Student: A glutamate on one strand of the target, a Bet v I/major latex protein domain-containing protein from Nelumbo nucifera, sits cupped in a nanobody loop.

The target is: MALTGTVQIEKEIQSSPKKFFHRFMDLPSHFHKAVGHDSHRSTLLEGDGKNVGSLLHFNYALDGTTVRGTVFKIEALHEEKYLVIFGGHEGDALKRYKVVKIIYQVIPKHPKSSVICSIEYEKLNESVPDPTDYVNYGGKIIEGIDGIALQD

The starting nanobody is: QVQLVESGGALVQPGGSLRLSCAASGFTVIGSLMRWYRQAPGKEREWVATIFGFTTSTAYEDSVKGRFTISRDDARNTVYLQMNSLKPEDTAVYYCAKDNTPRYYRRSTYSWGQGTQVTVSS

Predicted starting complex, target first:
């Protein structure tokens, strides 16, 4: 009914919040390894990739076969909270969502921390499904980055 | 326990303004997707406006764009709906809603307030 919504996924991580967030903020170096396929790439288009205003292009396949491309902008970064917000700037995600914002936050906890991926969105129309494929993919990114961060 | 308490509903003349409040307790409005809905007599509850929890971006149903503004006071844990240029068609019970997005993928449910009556005399 409403075109606006949010979806979330939470993943427990084995790495420390600081190590995880450090690797996560270097996605162009780690993205293809994190998701385990050559067609999944992150390319820095503008900025340093680590500060507000940076533009990153992502190639990804949500279903494992159909490669899509979207440019995301870092819209907010709160290092003390281990929180970053990526806004859909242009590309395939914007063909279905007027607004798509992806929020990652590391939640420090004992004995093991977690990371929450949240997507805040507005659909272009009511026939568009909730972006559960995107948020599930966000969960895979969390797991992959955790594996890389543990090797530090 | 999540609680939402709406207030500010009144009888107003066409062209008038009202500000509705939704006081939240049991959770913080920061990080929560908050909405206003309304229900006119004999009709289904319909979406009016959304404010996103992290980005604070807003969205509106077409018939209220330019007239209604949803906003948030984080310190008071309160969501507002400023309604200007009111029309008889805006007469309804207005409800504040919290989207109860689960931390694992599942369908969202909503927590609702009791509603506040807005009447715009024709």
């Amino acid at each position: 009914m409403a075109l606006t919504g949010t979806v979330q996924i939470e993943k427990e991580i084995q790495s420390s919040p600081k190590k995880f967030f450090h690797r996560f903020m270097d996605l162009p170096s780690h993205f293809h390894k994190a998701v385990g396929h050559d067609s999944h790439r992150s390319t820095l288009l503008e900025g340093d990739g680590k500060n507000v205003g940076s533009l990153l292009h992502f190639n990804y396949a949500l279903d494992g076969t159909t490669v899509r491309g979207t440019v995301f902008k870092i819209e907010a970064l709160h290092e003390e909270k281990y929180l970053v917000i990526f806004g859909g700037h242009e590309g395939d995600a914007l063909k279905r969502y007027k607004v798509v914002k992806i929020i990652y936050q590391v939640i420090p906890k004992h004995p093991k921390s977690s990371v929450i991926c949240s997507i805040e969105y507005e659909k272009l129309n009511e026939s568009v499904p909730d972006p559960t494929d995107y948020v599930n993919y966000g969960g895979k990114i969390i797991e992959g980055i955790d594996g890389i961060a543990l090797q530090d | 326990q999540v609680q939402l308490v709406e207030s500010g509903g009144a009888l107003v003349q066409p062209g008038g303004s009202l500000r509705l409040s939704c006081a939240a307790s049991g959770f913080t409005v920061i990080g929560s997707l908050m909405r206003w809905y309304r229900q006119a007599p004999g009709k289904e509850r319909e979406w009016v406006a959304t404010i996103f929890g992290f980005t604070t971006s807003t969205a509106y149903e077409d018939s209220v764009k330019g007239r209604f503004t949803i906003s948030r006071d984080d310190a008071r844990n309160t969501v507002y709906l400023q309604m200007n240029s009111l029309k008889p068609e805006d007469t309804a019970v207005y409800y504040c809603a919290k989207d109860n997005t689960p931390r694992y993928y599942r369908r969202s449910t909503y927590s609702w307030g009791q509603g506040t009556q807005v009447t715009v005399s024709s």

How do they meet?

Tutor: That glutamate is target E120, numbering each chain sequentially rather than by an antibody scheme. The binder's CDR2 hydrogen-bonds to it, while CDR1 and CDR3 lie along the target strand from T4 to E10. None of these binders has been made or assayed, so all structures and outcomes are predictions.

Student: What does A to Y at binder position 59 do?

Tutor: It is predicted to impair binding. In CDR2, A59 only grazes target T4 and E122. Tyrosine packs against both, but binder T50 loses its packing on T4, so the ring may crowd its neighbour.

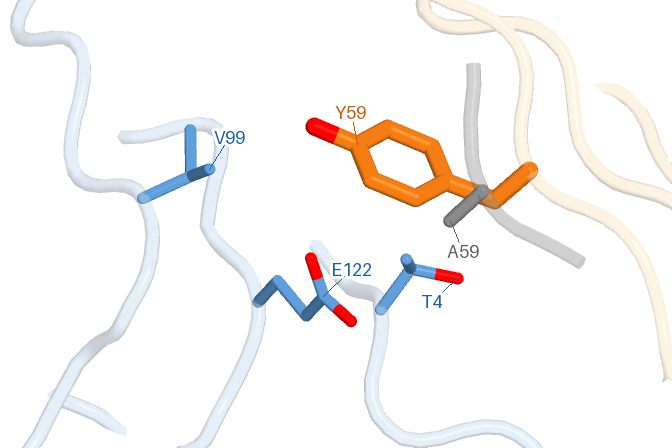
A to Y at position 59, with the old side chain gray, the new one orange and target T4, V99 and E122 blue. In every panel, a dashed line is a polar contact in that particular model; the text goes by what most predictions agree on, which may be fewer bonds.

Student: And I to F at position 30?

Tutor: Computed binding is about unchanged. Neither side chain at this CDR1 position keeps steady contact with the target, and I30 stays.

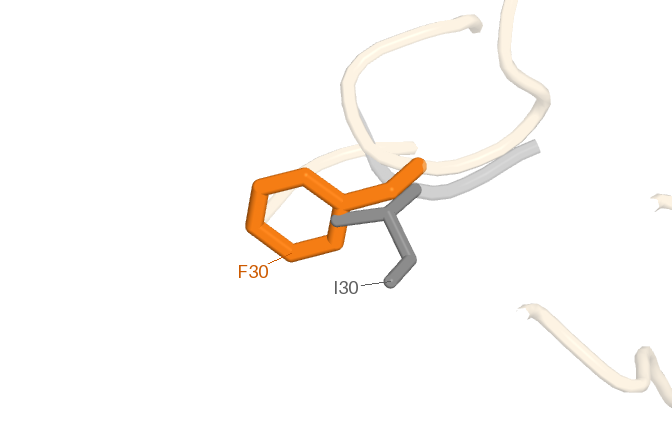
I to F at position 30, with no target residue near enough to draw.

Student: What about L to R at position 33?

Tutor: The mutant is predicted to bind far worse. L33, in CDR1, rests on target G5 and T6, and with arginine no reliable bound arrangement emerges. Glycine leaves the strand's backbone exposed, a flat surface that probably suits leucine better than a long, charged chain.

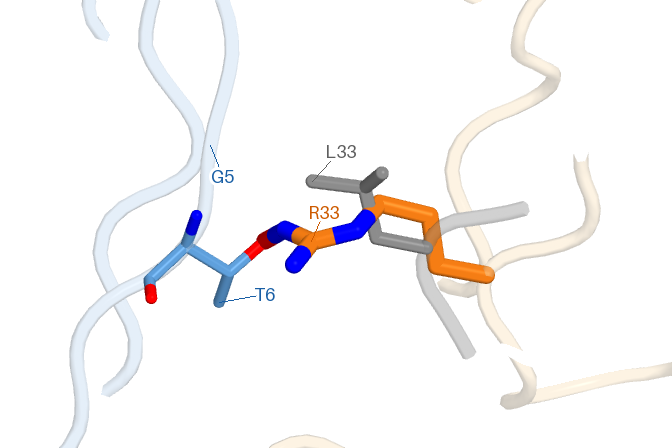
L to R at position 33, beside target G5 and T6.

Student: Y to S at position 105?

Tutor: Computed binding goes down. Serine gives up the tyrosine's contact with target T132, and binder T101 also loses its packing on target T6, V7 and Q8. The ring may help hold CDR3 in place.

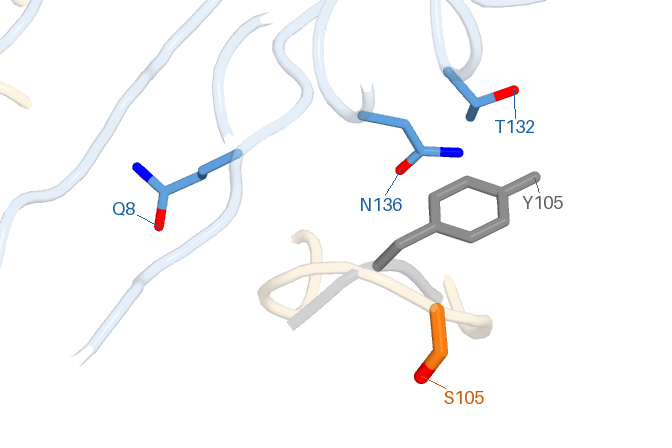
Y to S at position 105, with target Q8, T132 and N136.

Student: Suppose L to Y at position 33 comes with R to S at position 35?

Tutor: That scores far below the starting design. The complex becomes too uncertain to read. Both the leucine's packing and the hydrogen bonds from binder R35 to target T4 are at stake, so neither swap can be singled out.

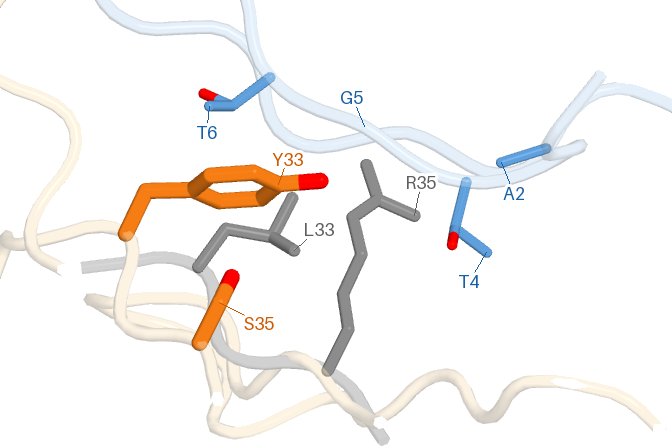
L to Y at position 33 and R to S at position 35, with target A2, T4, G5 and T6.

Student: How does F to T at position 52 fare?

Tutor: It is predicted to impair binding severely. F52, in CDR2, spans target T4, E120 and Y121, and the mutant finds no convincing placement. Threonine is probably too small to bridge those strands.

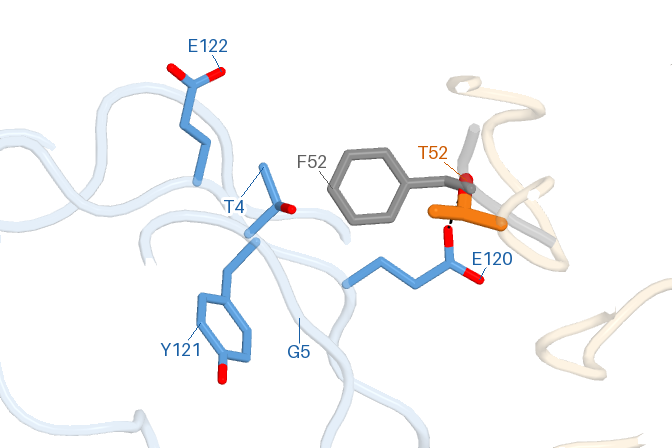
F to T at position 52, near target T4, E120 and Y121.

Student: And F to Y at position 54?

Tutor: It scores about level with the start. Either ring lies against target L83, I103 and E120, and the backbone hydrogen bond to E120 persists. The hydroxyl seems to add little, and F54 stays.

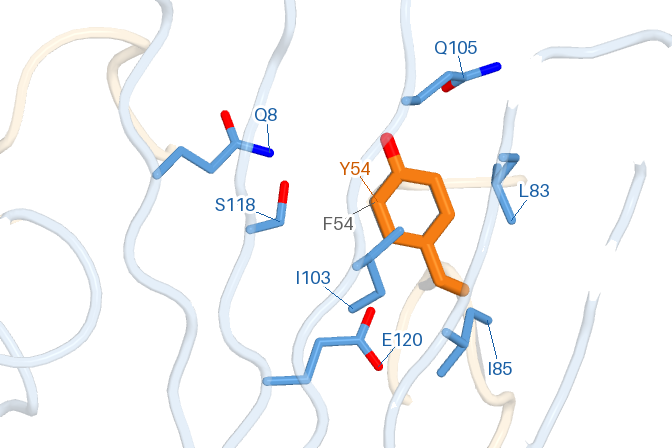
F to Y at position 54, near target L83, I103 and E120.

Student: What of L to N at position 33 with T to P at position 55?

Tutor: Computed binding drops steeply, leaving no dependable structure. Binder T55 packs against target I85 and K101 and hydrogen-bonds to E120 through backbone and side chain. Proline has neither the amide hydrogen nor the hydroxyl for that, though losing L33 could also explain the drop.

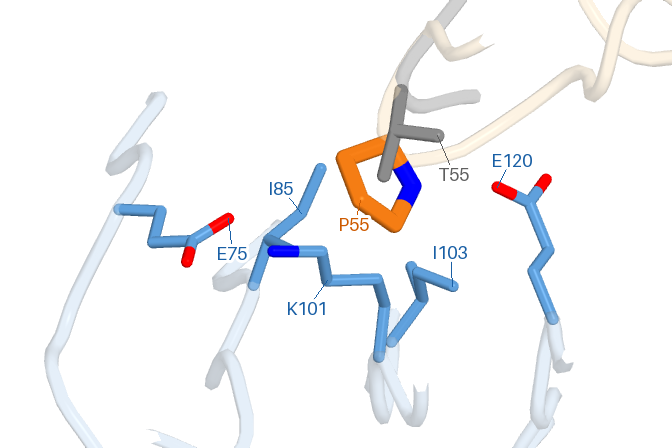
T to P at position 55, laid onto the earlier design's pose, near target I85, K101 and E120.

Student: F to L at position 52 with T to D at position 55?

Tutor: This pair is predicted to bind far worse, and its position on the target is unresolved. Leucine covers less surface, and aspartate would bring negative charge beside target E120. Either or both could be responsible.

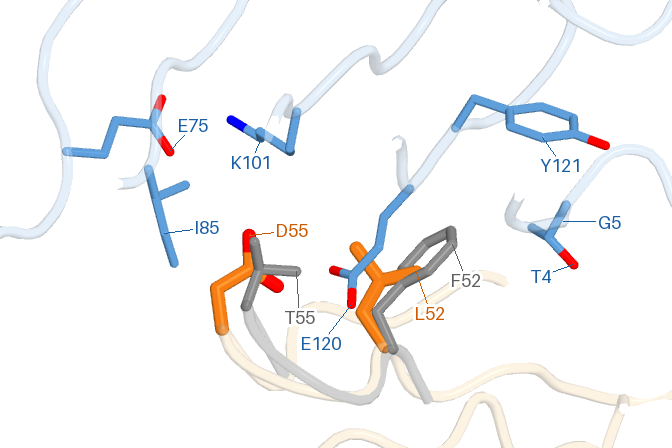
F to L at position 52 and T to D at position 55, laid onto the earlier design's pose, near target T4, K101 and E120.

Student: What does D to E at position 99 do?

Tutor: It is predicted to improve binding, and this becomes the best design so far. D99, in CDR3, has no lasting target contact. E99 packs against target G5 and T6 and hydrogen-bonds to T6's backbone and side chain, although binder R35 loses its bond to the side chain of target T4. The charge is the same, so the extra methylene probably supplies reach.

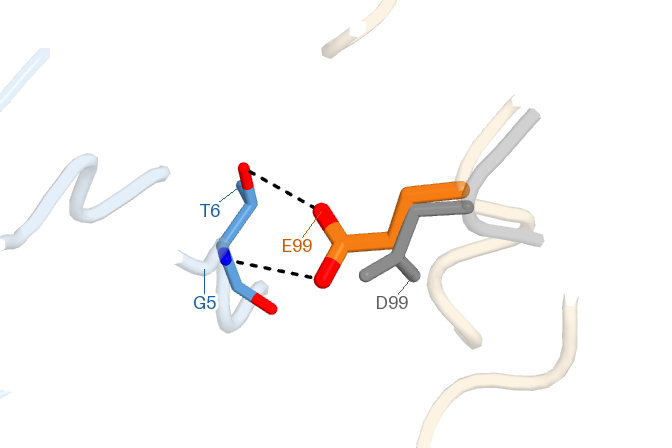
D to E at position 99, beside target G5 and T6.

Student: From there, F to Y at position 54 with E to S at position 99?

Tutor: The mutant scores far below the best design so far. Y54 keeps the old contacts and adds target S118, but S99 loses hold of target G5 and T6. Since the tyrosine swap alone is neutral in the starting design, losing glutamate is the likelier cause.

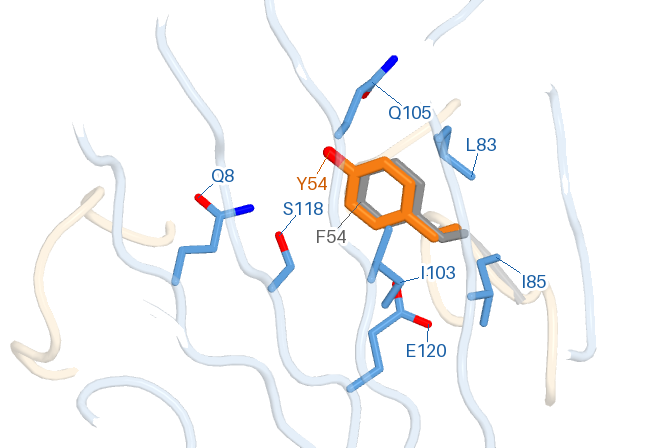
F to Y at position 54, near target L83, I103, S118 and E120.

Student: And A to V at position 59 with T to V at position 101?

Tutor: Computed binding goes up, and both swaps are carried forward with E99. V59 packs against target T4 and E122 while, unlike tyrosine, preserving binder T50's packing. V101 keeps threonine's contacts with target T6, V7 and Q8, with a methyl replacing the hydroxyl. Binder K65 also no longer sits near the like-charged target K98. The credit cannot be divided between the valines.

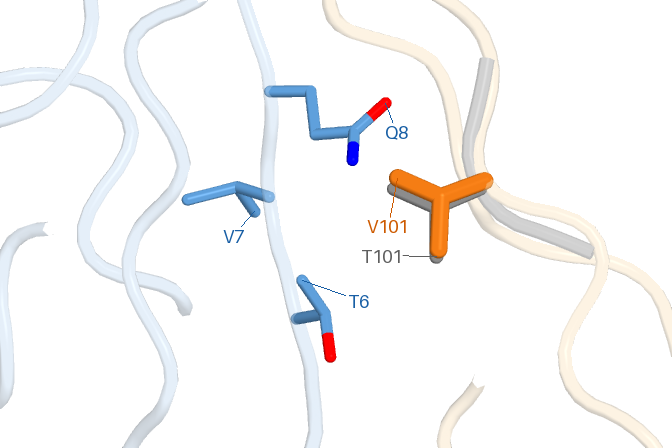
T to V at position 101, with target T6, V7 and Q8.

Student: What about R to Y at position 103?

Tutor: It is predicted to bind worse. R103, in CDR3, forms a salt bridge and a backbone hydrogen bond with target E10, hydrogen-bonds to Q8 and touches I116. Tyrosine merely packs against Q8 and E10, suggesting that this end of the strand prefers a positive hydrogen-bond donor.

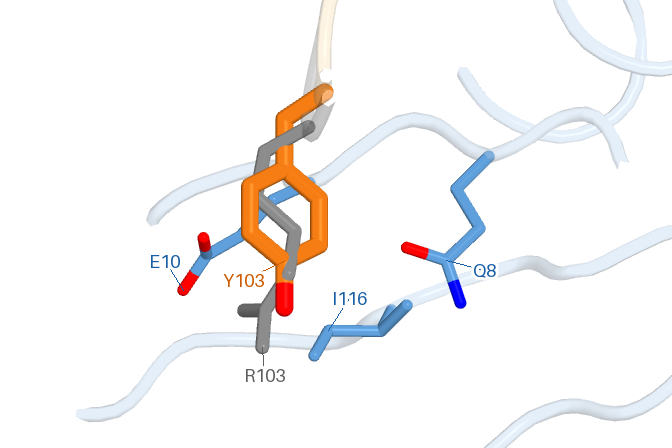
R to Y at position 103, with target Q8, E10 and I116.

Student: L to S at position 33 with P to N at position 102?

Tutor: Computed binding falls sharply. Serine loses the packing on target G5 and only brushes T6, while either residue at binder position 102 hardly meets target Q8. Lost packing or a looser CDR3 could each contribute.

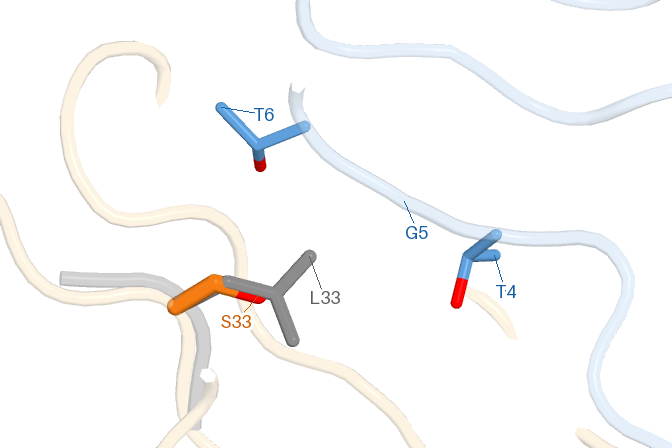
L to S at position 33, with target T4, G5 and T6.

Student: How about G to R at position 53?

Tutor: That swap is predicted to impair binding greatly. Its backbone bond to target E120 survives, but binder T55 leaves target I85, and binder R103 loses its hydrogen bonds to target Q8 and the E10 backbone. Binder K65 also returns near target K98. Making room for arginine may shift the whole nanobody.

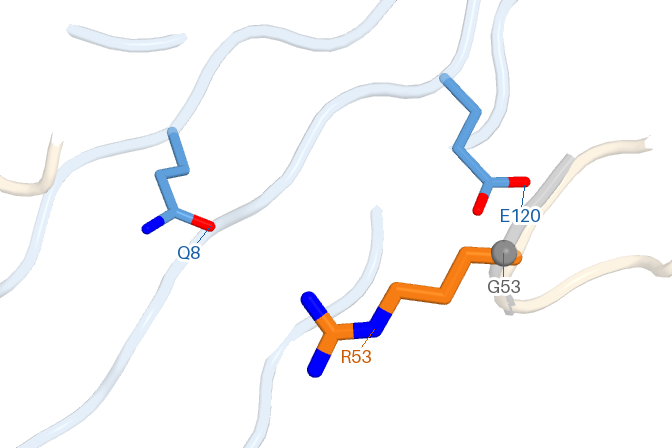
G to R at position 53, with target Q8 and E120.

Student: And F to H at position 52?

Tutor: It scores far below the best design so far. No trustworthy arrangement replaces phenylalanine's packing on target T4, E120 and Y121. As with threonine, a smaller, more polar side chain seems inadequate, even when it has a ring.

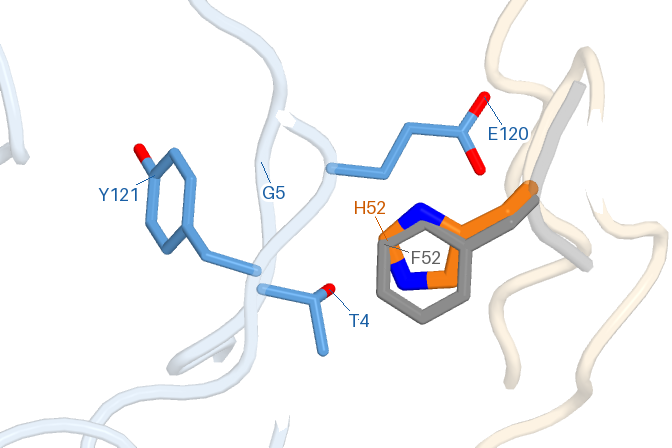
F to H at position 52, near target T4, E120 and Y121.

Student: L to P at position 33 with P to N at position 102?

Tutor: The mutant is predicted to bind much worse. P33 only skims target T6, and N102 has no stable contact. Binder E99 loses its packing and side-chain bond with T6, and binder R103 its backbone bond with target E10. New contacts from binder Y105 to target N136 do not compensate. Proline may distort CDR1, but neither swap is isolated.

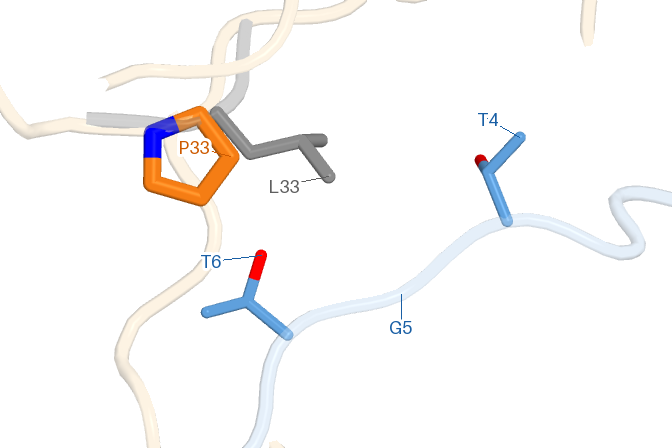
L to P at position 33, with target T4, G5 and T6.

Student: Which design is best overall?

Tutor: The one carrying V59, E99 and V101. It is predicted to bind far better than the start, with moderate confidence in the modelled interface.

Its sequence is: QVQLVESGGALVQPGGSLRLSCAASGFTVIGSLMRWYRQAPGKEREWVATIFGFTTSTVYEDSVKGRFTISRDDARNTVYLQMNSLKPEDTAVYYCAKENVPRYYRRSTYSWGQGTQVTVSS

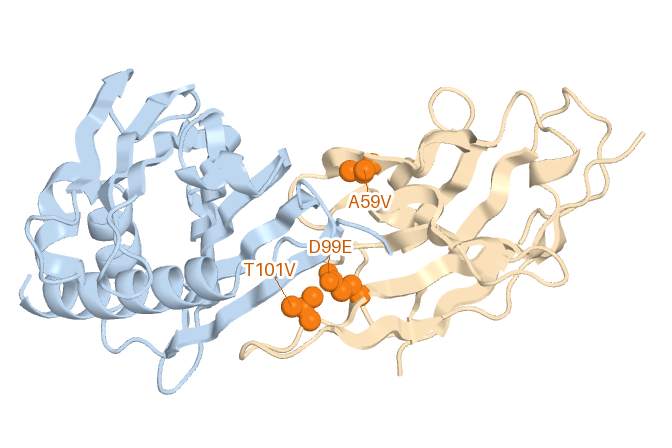
The whole final complex, with the target pale blue, the binder pale orange and side chains that differ from the start as orange spheres.

Student: So what does this target want from a binder?

Tutor: Around target E120, the predictions favor a CDR2 with a large hydrophobic ring at 52, glycine at 53 and phenylalanine or tyrosine at 54. T55 adds hydrogen bonds, though it is never swapped alone. Along the target strand from T4 to E10, they favor leucine at binder position 33, glutamate's reach at 99, arginine's charge at 103 and, taken together, compact valines at 59 and 101. Binder Y105 is worth keeping against target T132. They disfavor small or polar residues at 52, arginine at 33 or 53, a bulky ring at 59, tyrosine at 103 and short side chains at 99 or 105.